# Editing an antibody against ribosomal protein bS16

The target is the bacterial small ribosomal subunit protein bS16: MVVIRLARGGAKNRPFYNIVVTDSRNRRDGRFIERVGFYNPVAAEGSERIRLNSDRLAYWTGVGAQVSDAVAKLLKQQAA

The starting antibody Fv, numbered sequentially along each chain: VH: EVQLVESGPGLVKPSETLSLTCTVSRFSISRYSWTWIRQPPGKGLEWIGGIYPGGRTVYSSWAKSRVTISVDTSKNQFSLKLSSVTAADTAVYYCARFEPPPRPKEKARYLWGQGTLVTVSS VL: DIQMTQSPSSLSASVGDRVTITCQSIKSSLLISVGWYQQKPGKAPKLLIYENKKLQSGVPSRFSGSGSGTDFTLTISSLQPEDFATYYCAGFDIITGPYTFGQGTKVEIK

Backbone model:
């Protein structure tokens, strides 16, 4: 099953999340099909905290990929 | 090239179930997403719902309680069942394939059937 | 479900005029991808624009789409006699997957 979820990256002690399209059977932080954005909870002032590729998100959800609860919550916080 | 053809009864009695089938030519139905749209006479388009590869369905909020969309891969068909119909369900019904481009330079493939009128009348 | 409000409901214009149709999402706190469709009487709709601004293959370049967030626009830069039709926007909820059509805009050529 294809899902859109957060994958931890970044440096030791500085969490950084890629927003990735992947098979749900893959390890959370392992292989993925495509990166469609990121979330940096510790972004410095003036740096992007969230970036989304809306066209790629629309493609994947349009072909049936499901957005994880964590990603959906993050996206709702950005809307409005 | 790819053709979508709606079929089913053109007249349905109130309170009964409207049942339509879309027959798809040339391509395996299981590899794509499929959708149903309707248009009451003289009115606008109304999205009903769709089905993804693997069988997961999505419906408009009004459709969730009354609509079932399913696929029959052996016949290369997908279907619409709408329960408890009233005169308000009289419309031209379209089946369609909505497929956004998989890569930035590729074509979107949005295909529509010709539509079939279903009248709900005593 | 998102709701798409389209305006105007109808308009009349001359050949060569620039025509603008707008579509606004209501109650949307979500990301939306918008398509634009042309429908002539007795025919199935035809896709013109997808993903807000991308021109579908085979569609004349006088058609263009723009907008983001909640406000979206279809523009016909120089109206032609064959552009007499009803136009619909359709909003796709990127997170949950439902589509919603606007109520349509009838374009009449003087």
């Amino acid at each position: 099953m294809v899902v859109i979820r957060l994958a931890r990256g970044g440096a030791k002690n500085r969490p950084f999340y890629n927003i990735v399209v992947t098979d749900s059977r893959n390890r959370r932080d392992g292989r993925f099909i495509e990166r469609v954005g990121f979330y940096n909870p510790v972004a410095a002032e003036g740096s992007e905290r969230i970036r989304l590729n809306s066209d790629r998100l629309a493609y994947w959800t349009g072909v049936g990929a499901q957005v994880s609860d964590a990603v959906a919550k993050l996206l709702k916080q950005q809307a409005a | 090239e790819v053709q979508l053809v709606e079929s089913g009864p053109g007249l349905v009695k109130p309170s009964e179930t409207l049942s339509l089938t879309c027959t798809v030519s040339r391509f395996s139905i299981s590899r794509y997403s499929w959708t149903w749209i309707r248009q009451p006479p003289g009115k606008g388009l109304e999205w009903i719902g769709g089905i993804y590869p693997g069988g997961r369905t999505v419906y408009s909020s009004w459709a969730k309680s009354r609509v079932t969309i399913s696929v029959d891969t052996s016949k290369n068909q997908f279907s619409l069942k709408l329960s408890s119909v009233t005169a308000a369900d009289t419309a031209v019904y379209y089946c369609a394939r909505f497929e956004p481009p998989p890569r930035p330079k590729e074509k979107a493939r949005y295909l529509w059937g010709q539509g079939t009128l279903v009248t709900v009348s005593s | 479900d998102i709701q798409m409000t389209q305006s105007p409901s109808s308009l009349s214009a001359s050949v060569g005029d620039r025509v603008t149709i707008t579509c606004q999402s209501i109650k949307s706190s979500l990301l939306i991808s918008v398509g634009w469709y042309q429908q002539k009487p007795g025919k199935a709709p035809k896709l013109l624009i997808y993903e807000n601004k991308k021109l579908q293959s085979g569609v004349p370049s006088r058609f263009s789409g723009s907008g983001s967030g909640t406000d979206f626009t279809l523009t016909i830069s120089s109206l032609q006699p064959e552009d007499f039709a009803t136009y619909y926007c359709a909003g796709f909820d990127i997170i949950t997957g439902p589509y919603t059509f606007g109520q349509g805009t009838k374009v009449e050529i003087k």

All structures and binding effects here are computed, so however plausible, they remain unmeasured predictions.

## Heavy-chain Arg56→Glu + light-chain Leu31→Tyr + Phe92→Met

What does a charge reversal do alongside two side-chain swaps? This candidate comes out far behind the starting baseline in the prediction, with no reliable placement on the target. Heavy-chain Arg56, in CDR-H2, had hydrogen-bonded to the target's Gly64 backbone, which glutamate's side chain cannot ordinarily do. Light-chain Phe92, in CDR-L3, had covered target Ala58, Thr61 and Gly62, while Leu31 was peripheral.

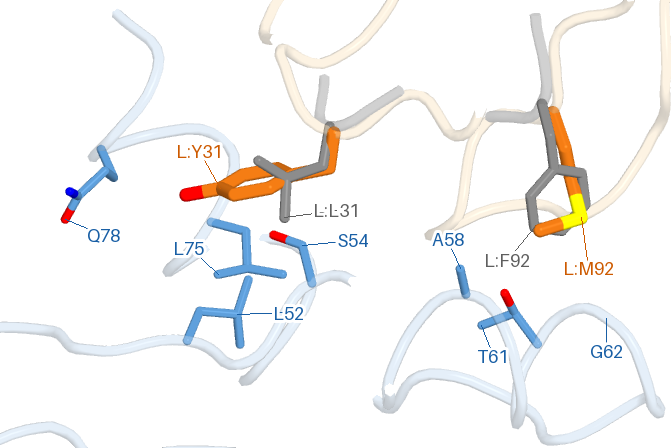
Light-chain Leu31→Tyr + Phe92→Met near target Leu52, Ala58, Thr61 and Gly62, with old side chains gray, new ones orange and target residues blue. Here and below, any dashes link polar atoms that lie close in one sampled model; the text follows the consensus of the predictions, so the two can differ.

## Heavy-chain Pro100→Ala + light-chain Ser33→Arg + Phe92→Leu

How do two smaller side chains and an added arginine fare? The prediction is about level, so the baseline stays. Light-chain Arg33, in CDR-L1, gains hydrogen bonds to target Ser54 and a salt bridge to Asp55. However, light-chain Leu92 loses the phenylalanine's packing, and heavy-chain Ala100 only grazes target Tyr59. Gains and losses may cancel.

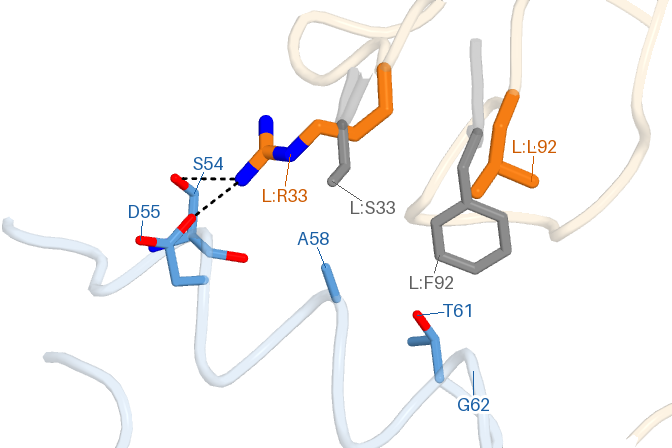
Light-chain Ser33→Arg + Phe92→Leu beside target Ser54, Asp55 and Ala58.

## Heavy-chain Pro101→Leu + light-chain Leu30→Phe + Ile94→Leu

Can hydrophobic residues stand in for one another? These edits are expected to reduce affinity sharply, and no convincing complex emerges. Light-chain Ile94 had rested on target Leu57 and Ala58, its backbone bonded to Thr61. The other two made only glancing contact, though removing heavy-chain Pro101 could loosen CDR-H3.

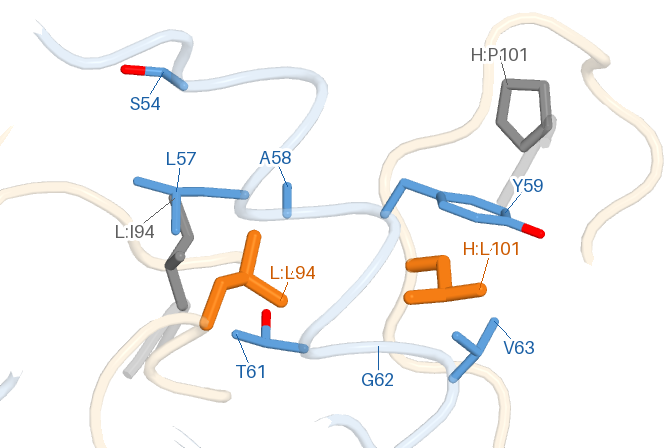
Light-chain Ile94→Leu + heavy-chain Pro101→Leu with target Leu57, Ala58, Tyr59 and Thr61.

## Heavy-chain Tyr52→Arg + Pro101→Tyr + light-chain Ile95→Ala

What happens when H2, H3 and L3 change together? The candidate falls far behind in the prediction, and its pose is uncertain. Heavy-chain Tyr52 had lain against target Val63 and Gly64, and light-chain Ile95 against Val67, Ala72 and Leu75. A charged arginine and a short alanine are plausibly poor partners for these nonpolar patches.

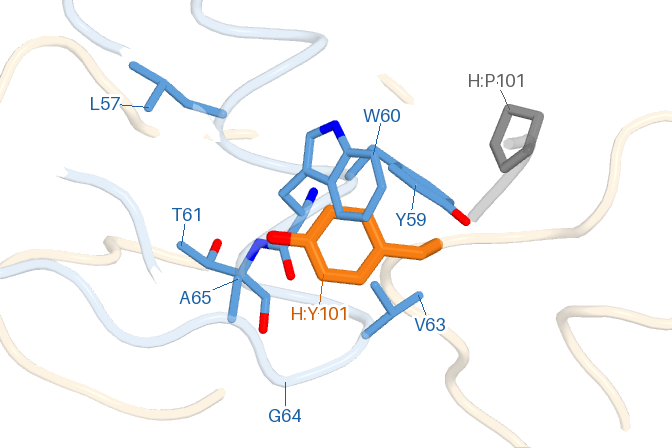
Heavy-chain Pro101→Tyr, laid onto the baseline pose, near target Tyr59, Trp60 and Val63.

## Heavy-chain Pro100→Leu + Pro101→Met + light-chain Ser29→Lys

Can CDR-H3 spare two neighboring prolines? A large drop in affinity is predicted, with no dependable docking. Heavy-chain Pro100 had packed against target Tyr59, while Pro101 and light-chain Ser29 only brushed the surface. Proline restricts the backbone, so a floppier loop is one possible cause.

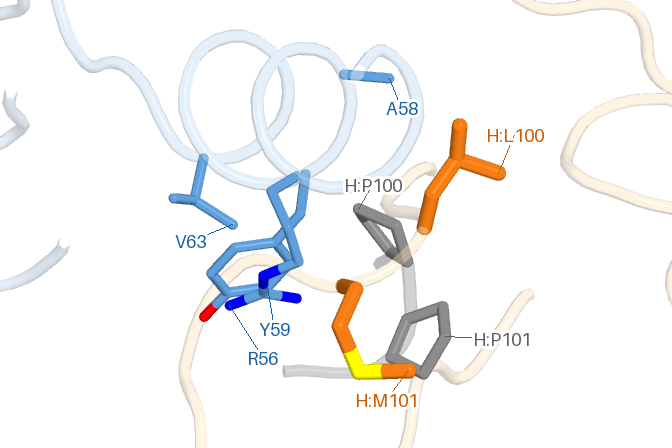
Heavy-chain Pro100→Leu + Pro101→Met, laid onto the baseline pose, by target Arg56, Ala58 and Tyr59.

## Heavy-chain Ser33→Pro + Pro53→Leu + Pro100→Phe

What comes of an edit in each heavy-chain CDR? This candidate comes out ahead in the prediction, and all three edits enter the baseline. Pro33 and Leu53 pack against target Val63, which their predecessors only skimmed. Leu53 also forms a backbone-to-backbone hydrogen bond with it, perhaps because leucine has the amide hydrogen that proline lacks. Phe100 keeps the contact with target Tyr59 and extends to Ala58. Better nonpolar coverage probably helps, though no edit can take sole credit.

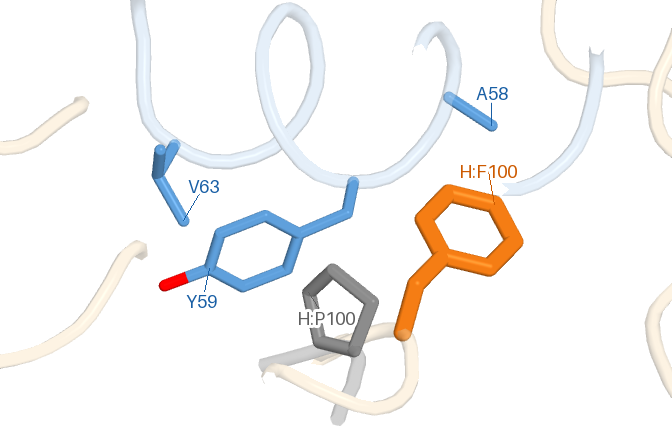
Heavy-chain Pro100→Phe with target Ala58, Tyr59 and Val63.

## Light-chain Leu30→Val + Glu51→Ser + Ile95→Asp

Does moving an acid from L2 to L3 matter? Expected affinity is essentially unchanged, and the edits are left behind. Light-chain Ser51 removes a negative charge near target Asp55, and Val30 settles against Leu75 and Lys76. Asp95 trades packing on target Ala72 and Leu75 for a salt bridge to Lys76, while light-chain Leu31 also loses Leu75. Better charge pairing may merely offset lost packing.

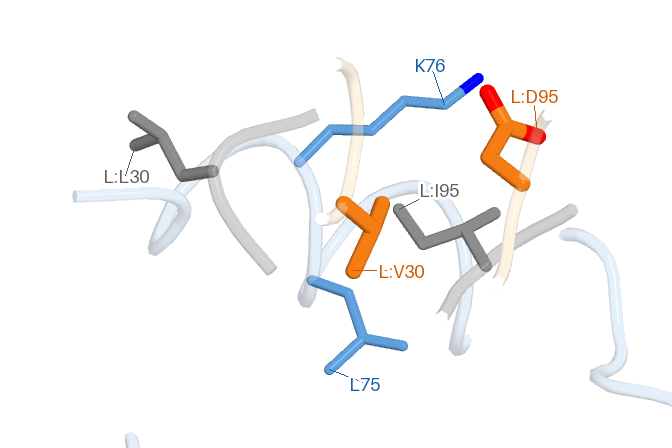
Light-chain Ile95→Asp + Leu30→Val by target Leu75 and Lys76, with the baseline laid onto the new pose.

## Heavy-chain Pro33→Arg + Tyr52→Phe + Phe100→Pro

What if position 100 reverts while H1 and H2 change? The prediction puts this candidate far behind, without a trustworthy pose. Heavy-chain Pro33 and Tyr52 had both packed on target Val63, and Phe100 on Ala58 and Tyr59. Arginine may be too long and polar beside Val63, and proline offers less surface than phenylalanine.

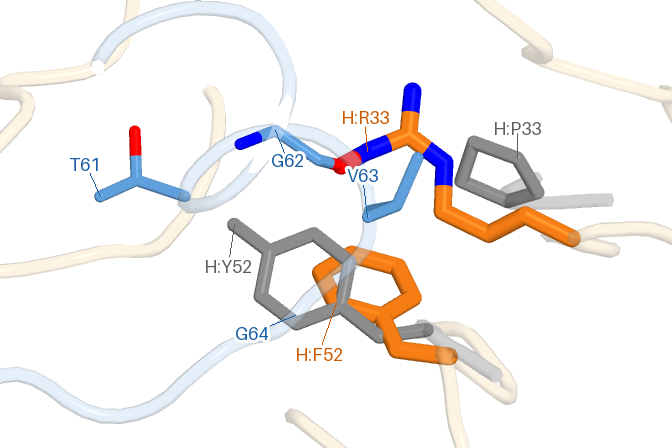
Heavy-chain Tyr52→Phe + Pro33→Arg near target Gly62, Val63 and Gly64.

## Heavy-chain Tyr52→Phe + Arg103→Leu + light-chain Leu31→Phe

Is a more hydrophobic surface useful? Modelled affinity falls steeply, and the antibody finds no clear position. Heavy-chain Tyr52 had covered target Gly62 through Gly64, while Arg103 was marginal. Light-chain Leu31 had nestled against target Leu52 and Leu75, where a ring might fit badly. Tyr52→Phe recurs here, but is never tested alone.

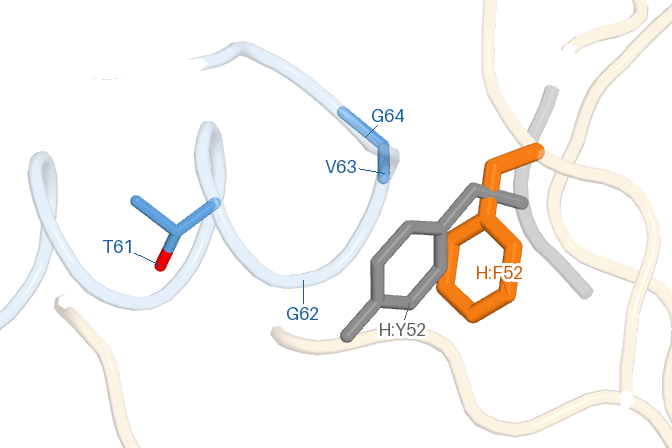
Heavy-chain Tyr52→Phe beside target Thr61 through Gly64.

## Heavy-chain Arg56→Ser + light-chain Ser29→Arg + Phe92→Leu

How does shifting an arginine between chains play out, alongside a smaller residue 92? It is expected to reduce affinity greatly. Heavy-chain Ser56 loses the hydrogen bond to target Gly64 and the packing on Gln66. Light-chain Leu92 keeps Ala58 but releases Thr61 and Gly62, and Arg29 hardly reaches the target. Shorter side chains apparently leave these patches uncovered.

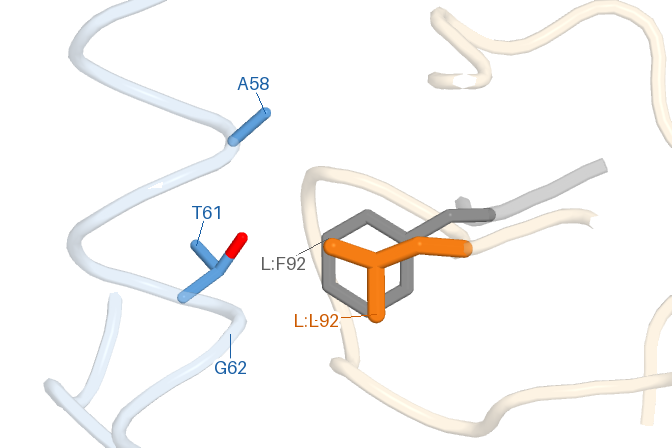
Light-chain Phe92→Leu with target Ala58, Thr61 and Gly62.

## Heavy-chain Pro33→Ser + Pro102→Arg + light-chain Ser33→Gly

What follows from exchanging two prolines and adding a glycine? The candidate lands far behind in the prediction, with its binding mode unresolved. Heavy-chain Pro33 had contacted target Val63, and Pro102 had packed on Tyr59 with its backbone bonded to target Arg56. An incoming arginine might repel that positive charge, and all three edits could loosen their loops.

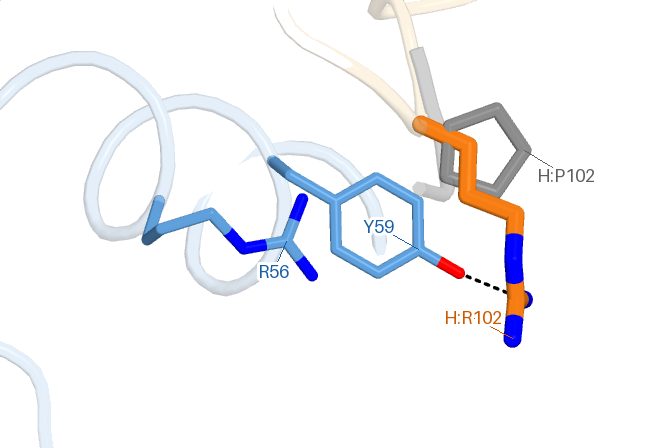
Heavy-chain Pro102→Arg near target Arg56 and Tyr59.

## Heavy-chain Pro33→Ala + Pro101→Arg + light-chain Leu30→Tyr

Do different proline replacements suit the site, paired with a tyrosine in L1? Predicted affinity is much lower, and no credible pose results. Heavy-chain Pro101 had offered a backbone hydrogen bond to target Arg56, so repulsion or altered loop shape could matter. Heavy-chain Ala33 has less surface for target Val63, and light-chain Leu30 had only skirted Gln78 and Ala79.

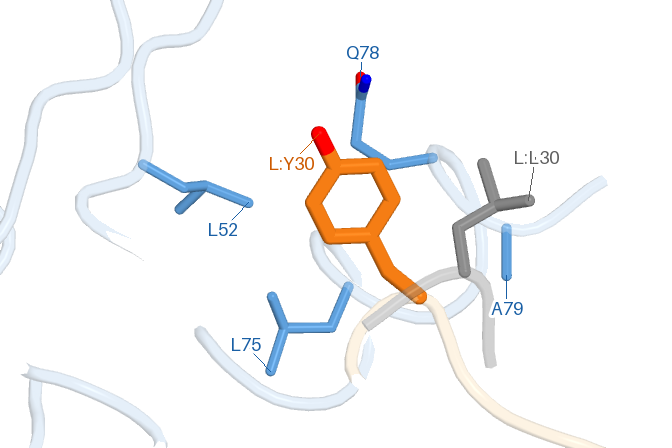
Light-chain Leu30→Tyr near target Leu75, Gln78 and Ala79.

## Heavy-chain Lys105→Gly + light-chain Ser29→Ala + Gly97→Ala

What do three small residues do in H3, L1 and L3? They are expected to enhance affinity, and all join the baseline. Contacts do not explain why. Heavy-chain position 105 stays off the target, light-chain Ala29 gives up a faint touch on target Ala79, and Ala97 just reaches Thr61. Changed loop shape is a possibility.

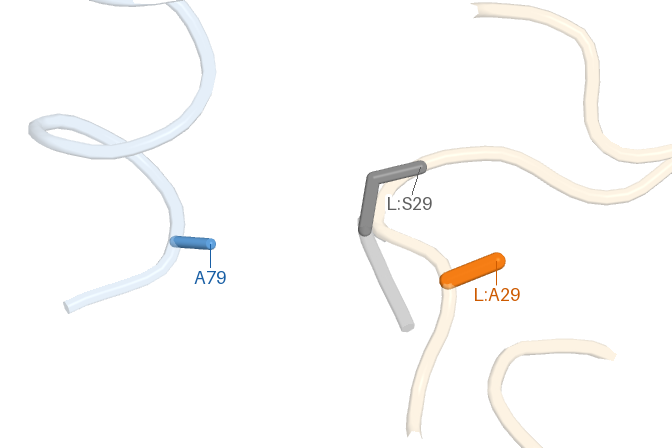
Light-chain Ser29→Ala beside target Ala79.

## Heavy-chain Arg56→Val + Glu99→Thr + Phe100→Tyr

How do two branched residues and an extra hydroxyl compare? They trail far behind in the prediction. Heavy-chain Tyr100 preserves the packing on target Ala58 and Tyr59, but Val56 loses Gln66 and Thr99 loses Tyr59. Heavy-chain Pro104 also leaves target Arg56. Lost reach at 56 and 99 seems the likelier cause.

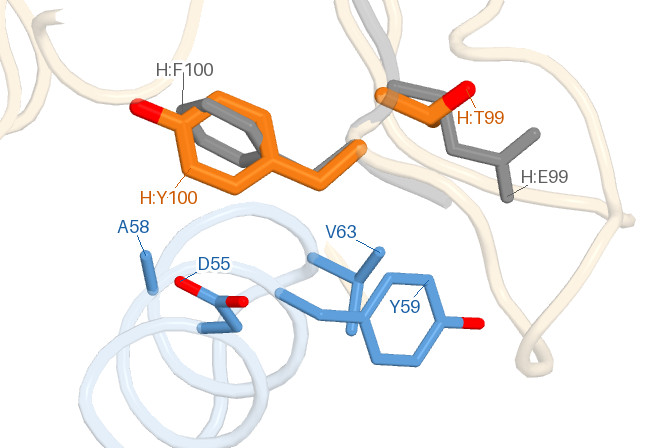
Heavy-chain Phe100→Tyr + Glu99→Thr near target Ala58, Tyr59 and Val63.

## Heavy-chain Pro102→Gln + Pro104→Thr + light-chain Ser33→Val

Can polar residues replace H3 prolines while L1 gains a valine? This candidate comes out behind in the prediction, so the baseline holds. Heavy-chain Gln102 retains the backbone bond to target Arg56 and the packing on Tyr59, but Thr104 loses its hold on Arg56. Light-chain Val33 adds packing on target Ala58, which perhaps cannot repay that loss and a looser loop.

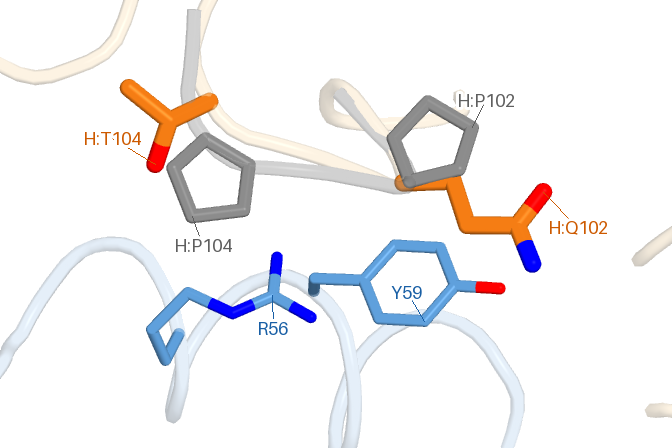
Heavy-chain Pro102→Gln + Pro104→Thr with target Arg56 and Tyr59.

## What bS16 wants from a binder

The best design carries heavy-chain Ser33→Pro + Pro53→Leu + Pro100→Phe + Lys105→Gly and light-chain Ser29→Ala + Gly97→Ala. It comes out far ahead of the start in the prediction, with moderate confidence in its interface.

Its sequence: VH: EVQLVESGPGLVKPSETLSLTCTVSRFSISRYPWTWIRQPPGKGLEWIGGIYLGGRTVYSSWAKSRVTISVDTSKNQFSLKLSSVTAADTAVYYCARFEFPPRPGEKARYLWGQGTLVTVSS VL: DIQMTQSPSSLSASVGDRVTITCQSIKSALLISVGWYQQKPGKAPKLLIYENKKLQSGVPSRFSGSGSGTDFTLTISSLQPEDFATYYCAGFDIITAPYTFGQGTKVEIK

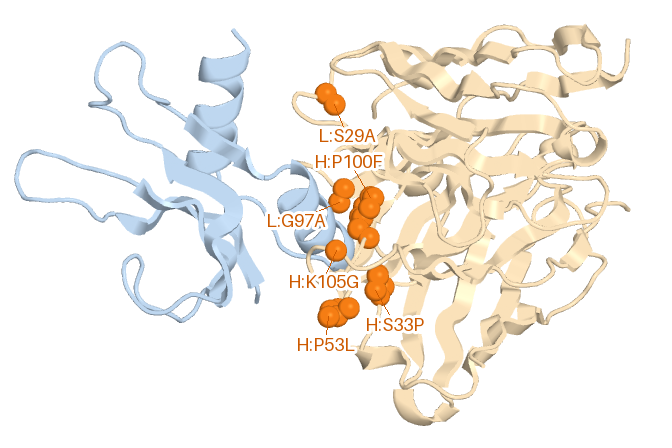
The final complex, with the target pale blue, the antibody pale orange and changed side chains as orange spheres.

The predictions favor close packing on the target's helical stretch from Ser54 to Val63. On the heavy chain, that means Pro33, Tyr52 and Leu53 around Val63, an aromatic Phe100 over Ala58 and Tyr59, and long side chains in Arg56 and Glu99, reaching Gln66 and Tyr59. Prolines at 101, 102 and 104 may hold H3 against target Arg56.

On the light chain, they favor Phe92 and Ile94 around target Ala58, aliphatic Leu31 and Ile95 against Leu75, and positive Lys54 opposite Asp55.

Since edits always came in groups, the cautions are tentative. Avoid replacing heavy-chain prolines 101, 102 and 104, shortening heavy-chain Arg56, or putting aromatics at light-chain 30 and 31. New salt bridges bring no predicted net gain in the candidates that also give up packing.